Substitutions in a nanobody against urease accessory protein UreD

The target is urease accessory protein UreD from Streptomyces: MTEAHVGHTHLFPGVRVRVDGPTSLRPCGLRLRFADGEETTAEVLVSEAGEAALAVEAYTTRAGTRLPARTWTVREHGADDDGLTLRLGPPLP

The starting nanobody, numbered sequentially like the target, is: QLQLVESGGGLVQAGGSMRLSCAASRNTAGDTMGWHRQAPGKQRELVAKILMHFAAYADSVKGRFTISRDNTKNTVYLQMNSLKVEDTAVYYCAAYDRDIGRYYWGQGTQVTVSS

Computed backbone of the complex, before any changes:
Amino acid sequence: MTEAHVGHTHLFPGVRVRVDGPTSLRPCGLRLRFADGEETTAEVLVSEAGEAALAVEAYTTRAGTRLPARTWTVREHGADDDGLTLRLGPPLP
Amino acid sequence: QLQLVESGGGLVQAGGSMRLSCAASRNTAGDTMGWHRQAPGKQRELVAKILMHFAAYADSVKGRFTISRDNTKNTVYLQMNSLKVEDTAVYYCAAYDRDIGRYYWGQGTQVTVSS
């Protein structure tokens, strides 16, 4: 499973998610690791029109806060030699 | 509890079309909805899934099958065009509740494609 990292304990609009390995935006499953070391499962979704979203499963932070499953818009993305960075937008309802 | 009821299966000749429907007993707008199929002697495989307006397909059905949903009816559809004999299977509607990590399955509907 593809590894991904975020430098915070939760997601919010504008946050960057770093995806290791892939160099293009494609549907894939992710093992998403937060700054406190907690992990959850996520998935990159791509519509027929090329629109992207990040579906993130529910998880509990190390401090004990339960965060529900959410699907985040992807406002922009960029690839480099080491992987793909996603910048999240507002969550979908 | 979530109940899923498939309909629309049956016999169809190769090259033909068929539409499957899956009615859910509650609002599923936040769930990943999907269709899986199982042919005799094979493992159940994902055919298509949809979360909101984001759809994904198995390579074997891309361009031929379309998943869609009508949230006002809590119903998900699979439009199957250009059917092939290898599409013959029992088709199962699935809902994945992302908050509790649980799949719910329908009873399945048989699709048989004859040459």

All structures and binding effects described here come from computation, not measurement.

Q: Trial 1 makes the substitution Leu51Lys in CDR2 of the starting nanobody, the initial reference. Leu51 rests against target Leu45. How does lysine fare?

A: It is strongly disfavored by the calculation. No reliable binding pose emerges, possibly because a charged side chain is a poor partner for the target's nonpolar leucine.

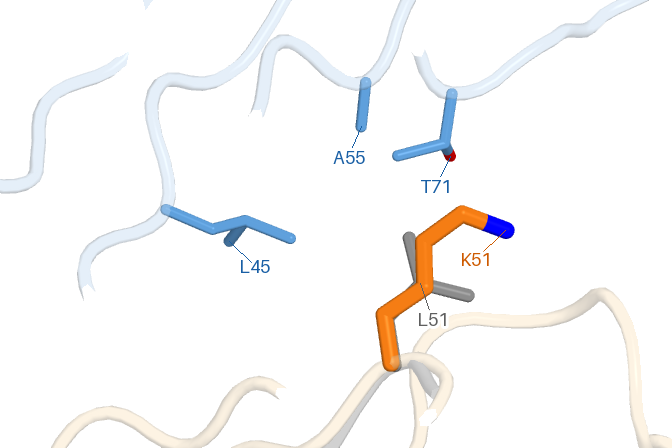
Leu51Lys near target Leu45, Ala55 and Thr71, with the old side chain gray, the new one orange and target residues blue. Dashes in these pictures mark polar contacts in a single prediction; a bond that most other predictions lack is treated as absent in the text.

Q: Trial 2 tests Lys49Tyr in CDR2, where the lysine forms a salt bridge with target Glu43. What happens?

A: The calculation strongly disfavors it and cannot place the nanobody with confidence. Tyrosine is bulky and neutral, so the loss of charge pairing is a likely cause.

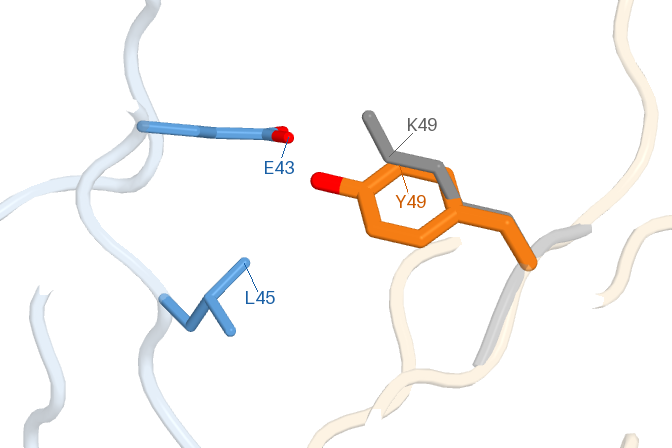
Lys49Tyr laid onto the reference pose, with target Glu43 and Leu45.

Q: Tyr96 in CDR3 only grazes target Glu57. What does Tyr96Ile do in trial 3?

A: This substitution is heavily disfavored, and the pose becomes uncertain. The tyrosine's faint contact does not explain so large an effect.

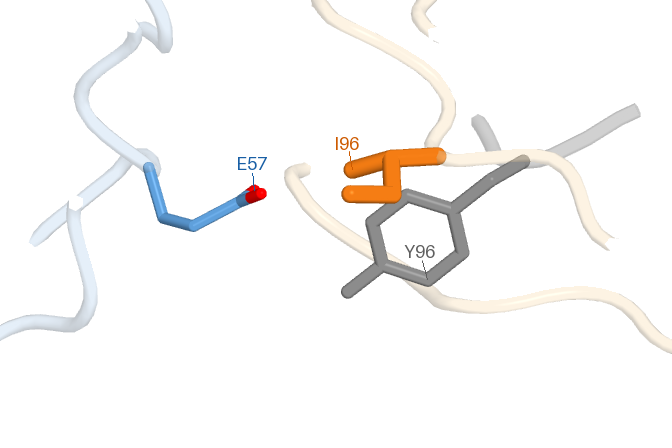
Tyr96Ile beside target Glu57.

Q: Trial 4, Tyr96Trp, puts a larger aromatic side chain in place of the tyrosine that brushes target Glu57. How does it compare with the reference?

A: Tryptophan is also strongly disfavored, with no dependable pose. Aromatic character alone seems insufficient, and tyrosine's size or hydroxyl may matter.

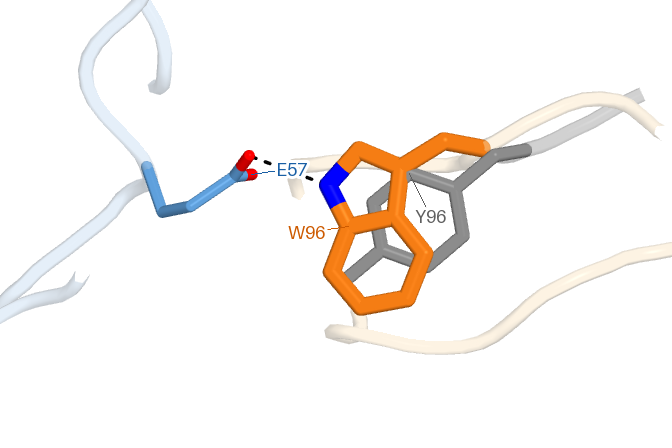
Tyr96Trp beside target Glu57.

Q: Trial 5 combines Leu51Gly/Tyr96Arg, replacing the binder residues that lie against target Leu45 and skim target Glu57, respectively. What is the result?

A: The pair is disfavored by a wide margin, and no convincing complex is predicted. Glycine gives up nonpolar packing, and arginine may fit poorly despite the nearby acid, but their effects cannot be separated.

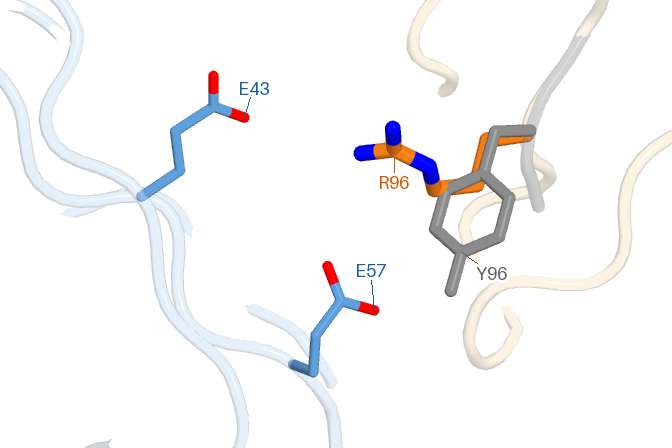
Tyr96Arg laid onto the reference pose, with target Glu43 and Glu57.

Q: In trial 6, Tyr96Met swaps the ring at the edge of target Glu57 for a flexible, nonpolar chain. How does it fare?

A: The calculation strongly disfavors methionine. There is no trustworthy pose to inspect, though the result suggests that tyrosine supplies more than hydrophobic bulk.

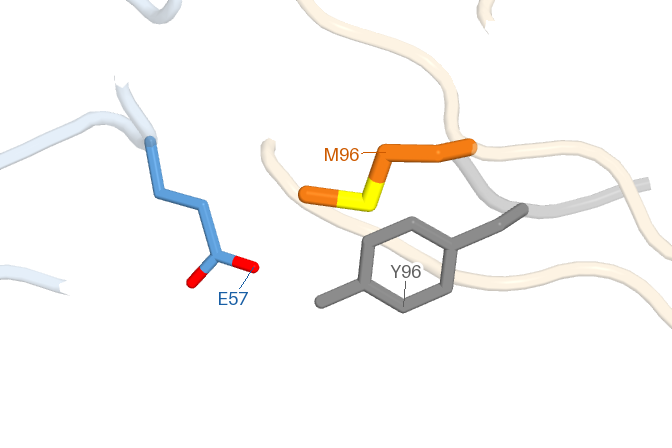
Tyr96Met beside target Glu57.

Q: Thr32 in CDR1 has no consistent contact with the target. What follows from Thr32Phe in trial 7?

A: It is strongly favored by the calculation, and this variant becomes the reference. Phe32 packs against target Leu45 and Ala55, probably covering nonpolar surface that threonine cannot reach. Elsewhere, target Glu57 gains a hydrogen bond from binder Tyr96 and loses its salt bridge with binder Arg98.

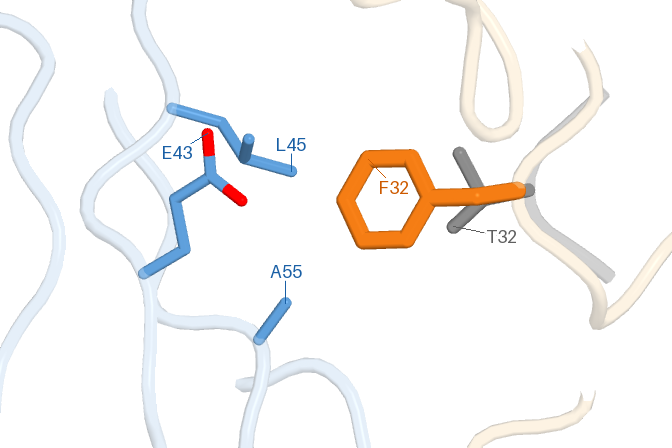
Thr32Phe with target Glu43, Leu45 and Ala55.

Q: Trial 8, Phe32Ala, puts a methyl side chain where the ring meets target Leu45 and Ala55. What is the outcome?

A: Alanine is heavily disfavored. It makes no lasting contact with the target, which suggests that a nonpolar side chain is of little use here without enough reach.

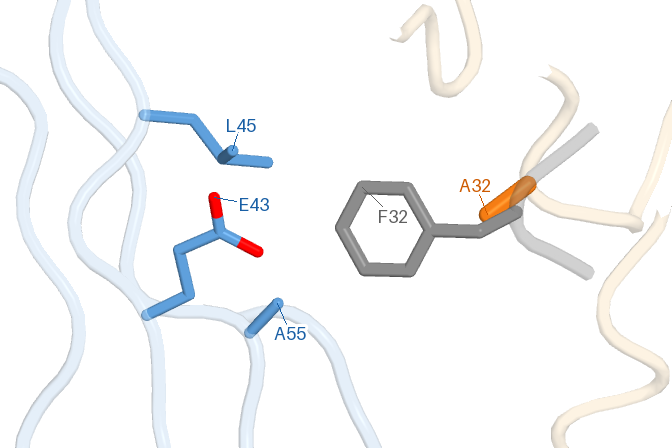
Phe32Ala with target Glu43, Leu45 and Ala55.

Q: Trial 9 is Ala55Thr/Asp99Asn. The binder's Ala55, in CDR2, lightly touches target Val46. Asp99, in CDR3, hydrogen-bonds to the backbone of target Ala69 and, through its own backbone, to target Arg66. How does the pair do?

A: The calculation favors it, and both substitutions are carried into the reference. Thr55 has no steady partner on the target, while Asn99 keeps the hydrogen bonds and also packs against Ala69. A neutral amide may suit this acid-rich site better than a carboxylate, but neither substitution is tested alone, so neither can take the credit.

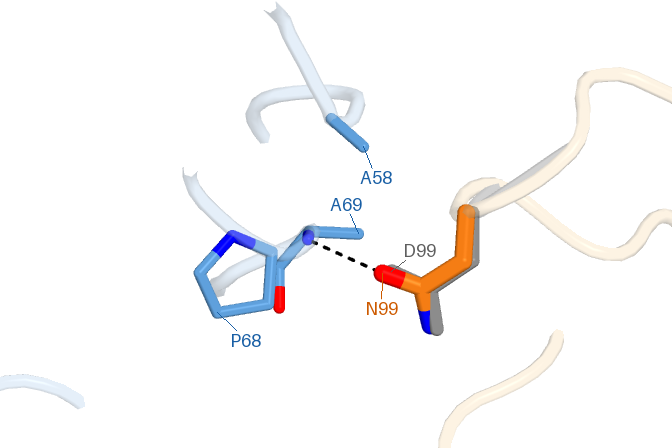
Asp99Asn with target Ala58, Pro68 and Ala69.

Q: Trial 10 is Phe54Ile/Arg98Lys. Phe54, in CDR2, lies against target Leu45, Val46, Ser47, Glu51, Ala52 and Ala53. Arg98, in CDR3, hydrogen-bonds to target Thr71 and the backbones of Val56 and Arg70, rests on Glu57 and Ala69, and pairs backbone to backbone with Ala58. What happens?

A: Together they are strongly disfavored, leaving no reliable pose. Isoleucine lacks the ring's flat face, and lysine keeps the charge but lacks arginine's spread of hydrogen-bond donors. Either loss, or both, could be responsible.

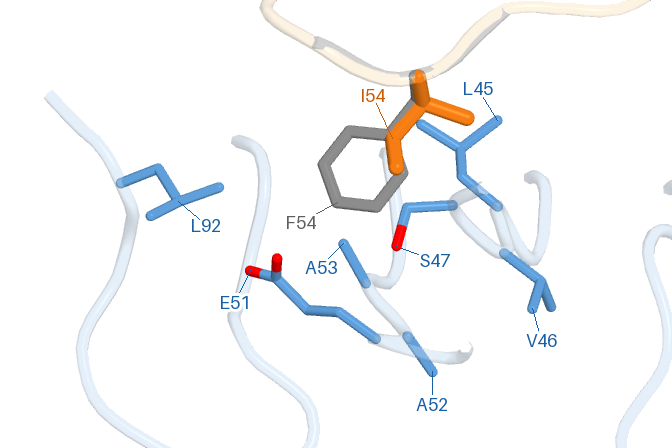
Phe54Ile laid onto the reference pose, with target Leu45, Val46, Ser47, Glu51, Ala52, Ala53 and Leu92.

Q: Trial 11 tries Leu51Tyr at the leucine that leans on target Leu45. How does a ring fare here?

A: The calculation disfavors it by a large margin. Tyr51 leaves Leu45 to pack against target Thr71 and hydrogen-bond to the backbone of target Pro93. Meanwhile, binder Met52 and Tyr96 lose their packing against target Thr71 and Glu57, respectively, and binder Arg98 loses its backbone bond to target Ala58. The larger side chain appears to gain its contacts at the expense of others.

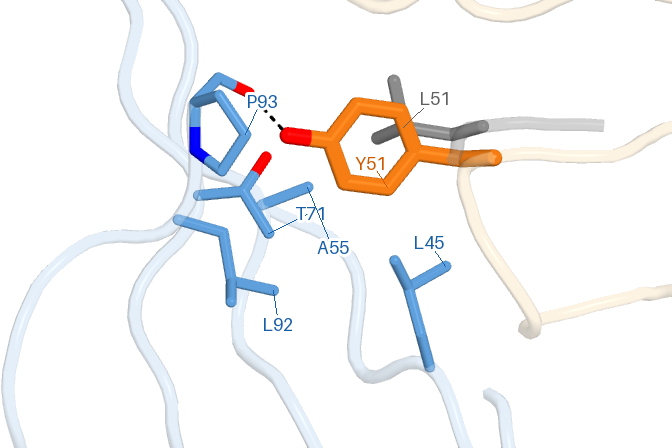
Leu51Tyr with target Leu45, Thr71, Leu92 and Pro93.

Q: In trial 12, Phe32Ser places a small polar residue where phenylalanine covers target Leu45 and Ala55. What is the effect?

A: Serine is strongly disfavored. It finds no stable contact, and binder Asn99 stops packing against target Ala69. A hydroxyl on so short a side chain probably cannot span the gap to the target.

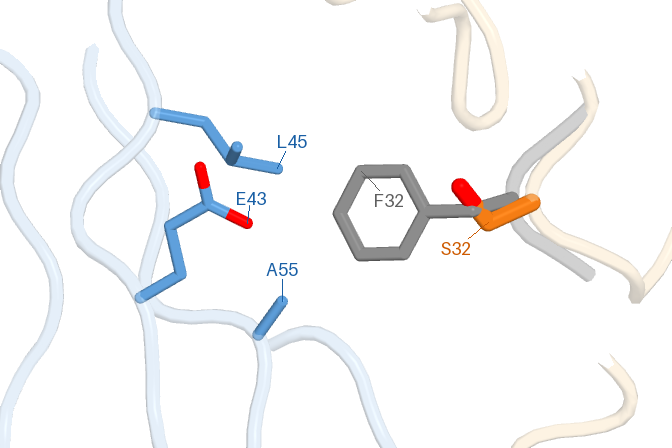
Phe32Ser with target Glu43, Leu45 and Ala55.

Q: Trial 13 is Arg98Leu. The arginine hydrogen-bonds with target Val56, Ala58, Arg70 and Thr71 and lies along Glu57 and Ala69. How does leucine compare?

A: It is heavily disfavored by the calculation. Leu98 retains only the packing against Glu57 and the backbone bond with Ala58, and binder Met52 loses contact with target Thr71. The likely cost is the hydrogen bonding of arginine's guanidinium group, which a hydrocarbon side chain cannot supply.

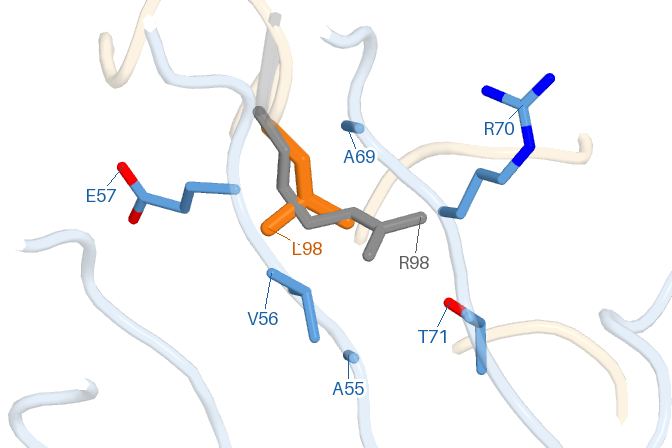
Arg98Leu with target Val56, Glu57, Ala69, Arg70 and Thr71.

Q: In the current reference, binder Tyr96 both packs against target Glu57 and hydrogen-bonds to it. What does Tyr96Thr do in trial 14?

A: The calculation strongly disfavors threonine, which makes no consistent target contact. Binder Arg98 also loses its bond to the backbone of target Arg70, and binder Met52 and Asn99 lose their packing against target Thr71 and Ala69. Tyrosine may both carry a hydroxyl out to Glu57 and help position CDR3.

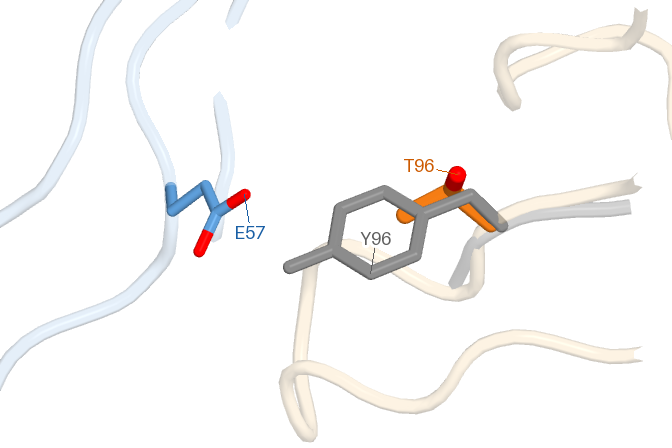
Tyr96Thr beside target Glu57.

Q: Trial 15 makes the single substitution Phe54Leu, where the ring spans target Leu45 to Ser47 and Glu51 to Ala53. What is the result?

A: Leucine is strongly disfavored, and the nanobody cannot be placed reliably. These target strands seem to need the broad surface of a ring, which a smaller, branched side chain does not offer.

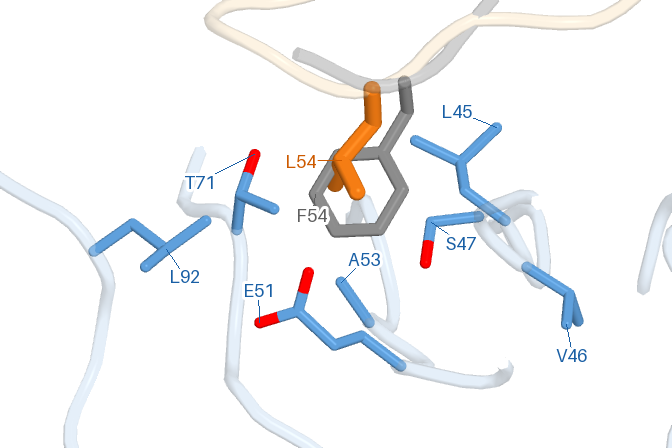
Phe54Leu with target Leu45, Val46, Ser47, Glu51, Ala53 and Leu92.

Q: Trial 16, Leu51Ile, exchanges the leucine against target Leu45 for its isomer. How does it fare?

A: It is disfavored, though not heavily. Ile51 only brushes target Leu45 and Thr71. Since size and polarity hardly change, branching closer to the backbone probably loosens the fit.

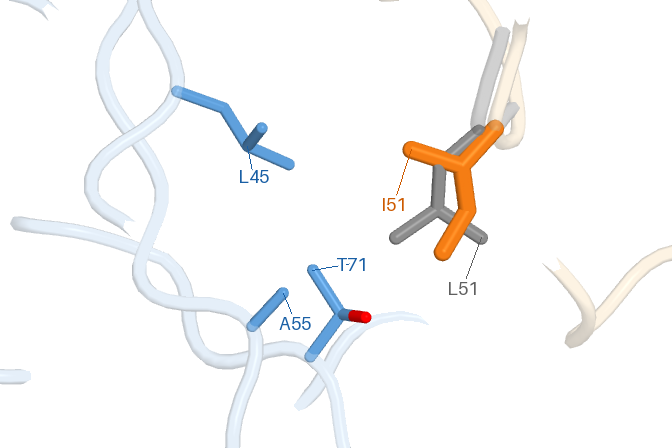
Leu51Ile with target Leu45, Ala55 and Thr71.

Q: Trial 17, Phe32Tyr, adds a hydroxyl to the ring that sits on target Leu45 and Ala55. What happens?

A: Tyrosine is favored by the calculation and is kept. Tyr32 hydrogen-bonds to target Glu43 in place of the earlier packing, and binder Asn99 no longer packs against target Ala69. The ring seems to provide the reach that threonine and serine lack, delivering its hydroxyl to the carboxylate.

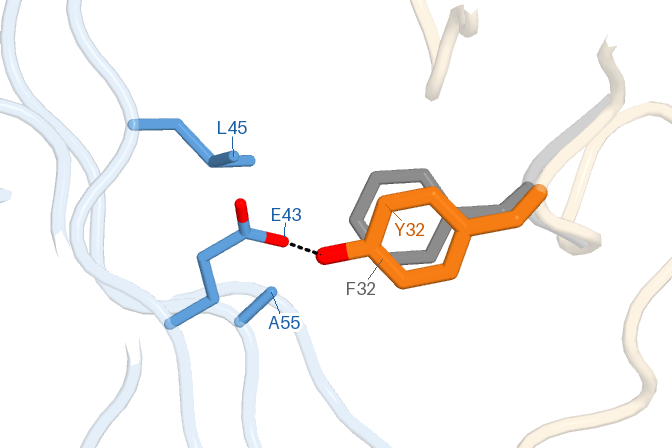
Phe32Tyr with target Glu43, Leu45 and Ala55.

The best design of the series carries Thr32Tyr/Ala55Thr/Asp99Asn. It is strongly favored over the starting nanobody, and its interface is predicted with confidence.

Its sequence is: QLQLVESGGGLVQAGGSMRLSCAASRNTAGDYMGWHRQAPGKQRELVAKILMHFTAYADSVKGRFTISRDNTKNTVYLQMNSLKVEDTAVYYCAAYDRNIGRYYWGQGTQVTVSS

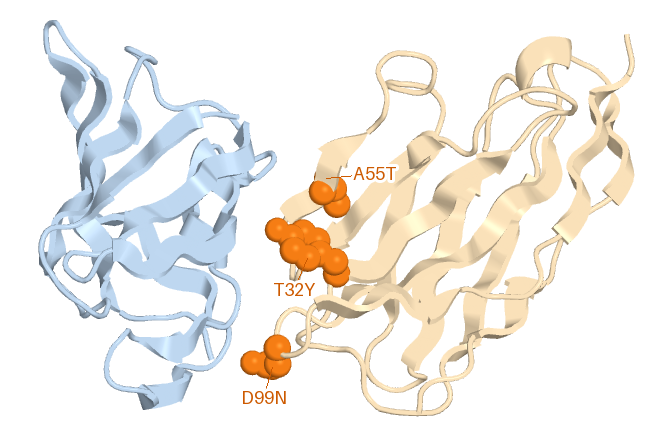
The whole final complex, with the target pale blue, the binder pale orange and the side chains that differ from the start as orange spheres.

Against this target, the predictions favor an aromatic residue at binder position 32. Phenylalanine reaches target Leu45 and Ala55, and tyrosine does better still, bonding to target Glu43, which also pairs with binder Lys49. In CDR2 they favor the flat ring of Phe54 across the target strands, and leucine at position 51, although its packing against target Leu45 is not among the final design's main contacts. Binder Met52, against target Thr71 and Leu92, and binder His53, bonded to target Glu51, also belong to the modelled interface, but no trial varies them.

In CDR3 the predictions favor Tyr96 against target Glu57, and Arg98 for its hydrogen bonds to target Thr71 and the nearby backbone. Binder Thr55 and Asn99 are supported only as a pair. The calculation argues against small residues at position 32, tyrosine in place of the charge at 49, a charged, aromatic or differently branched residue at 51, aliphatic replacements at 54 or 98, and every replacement tried for Tyr96.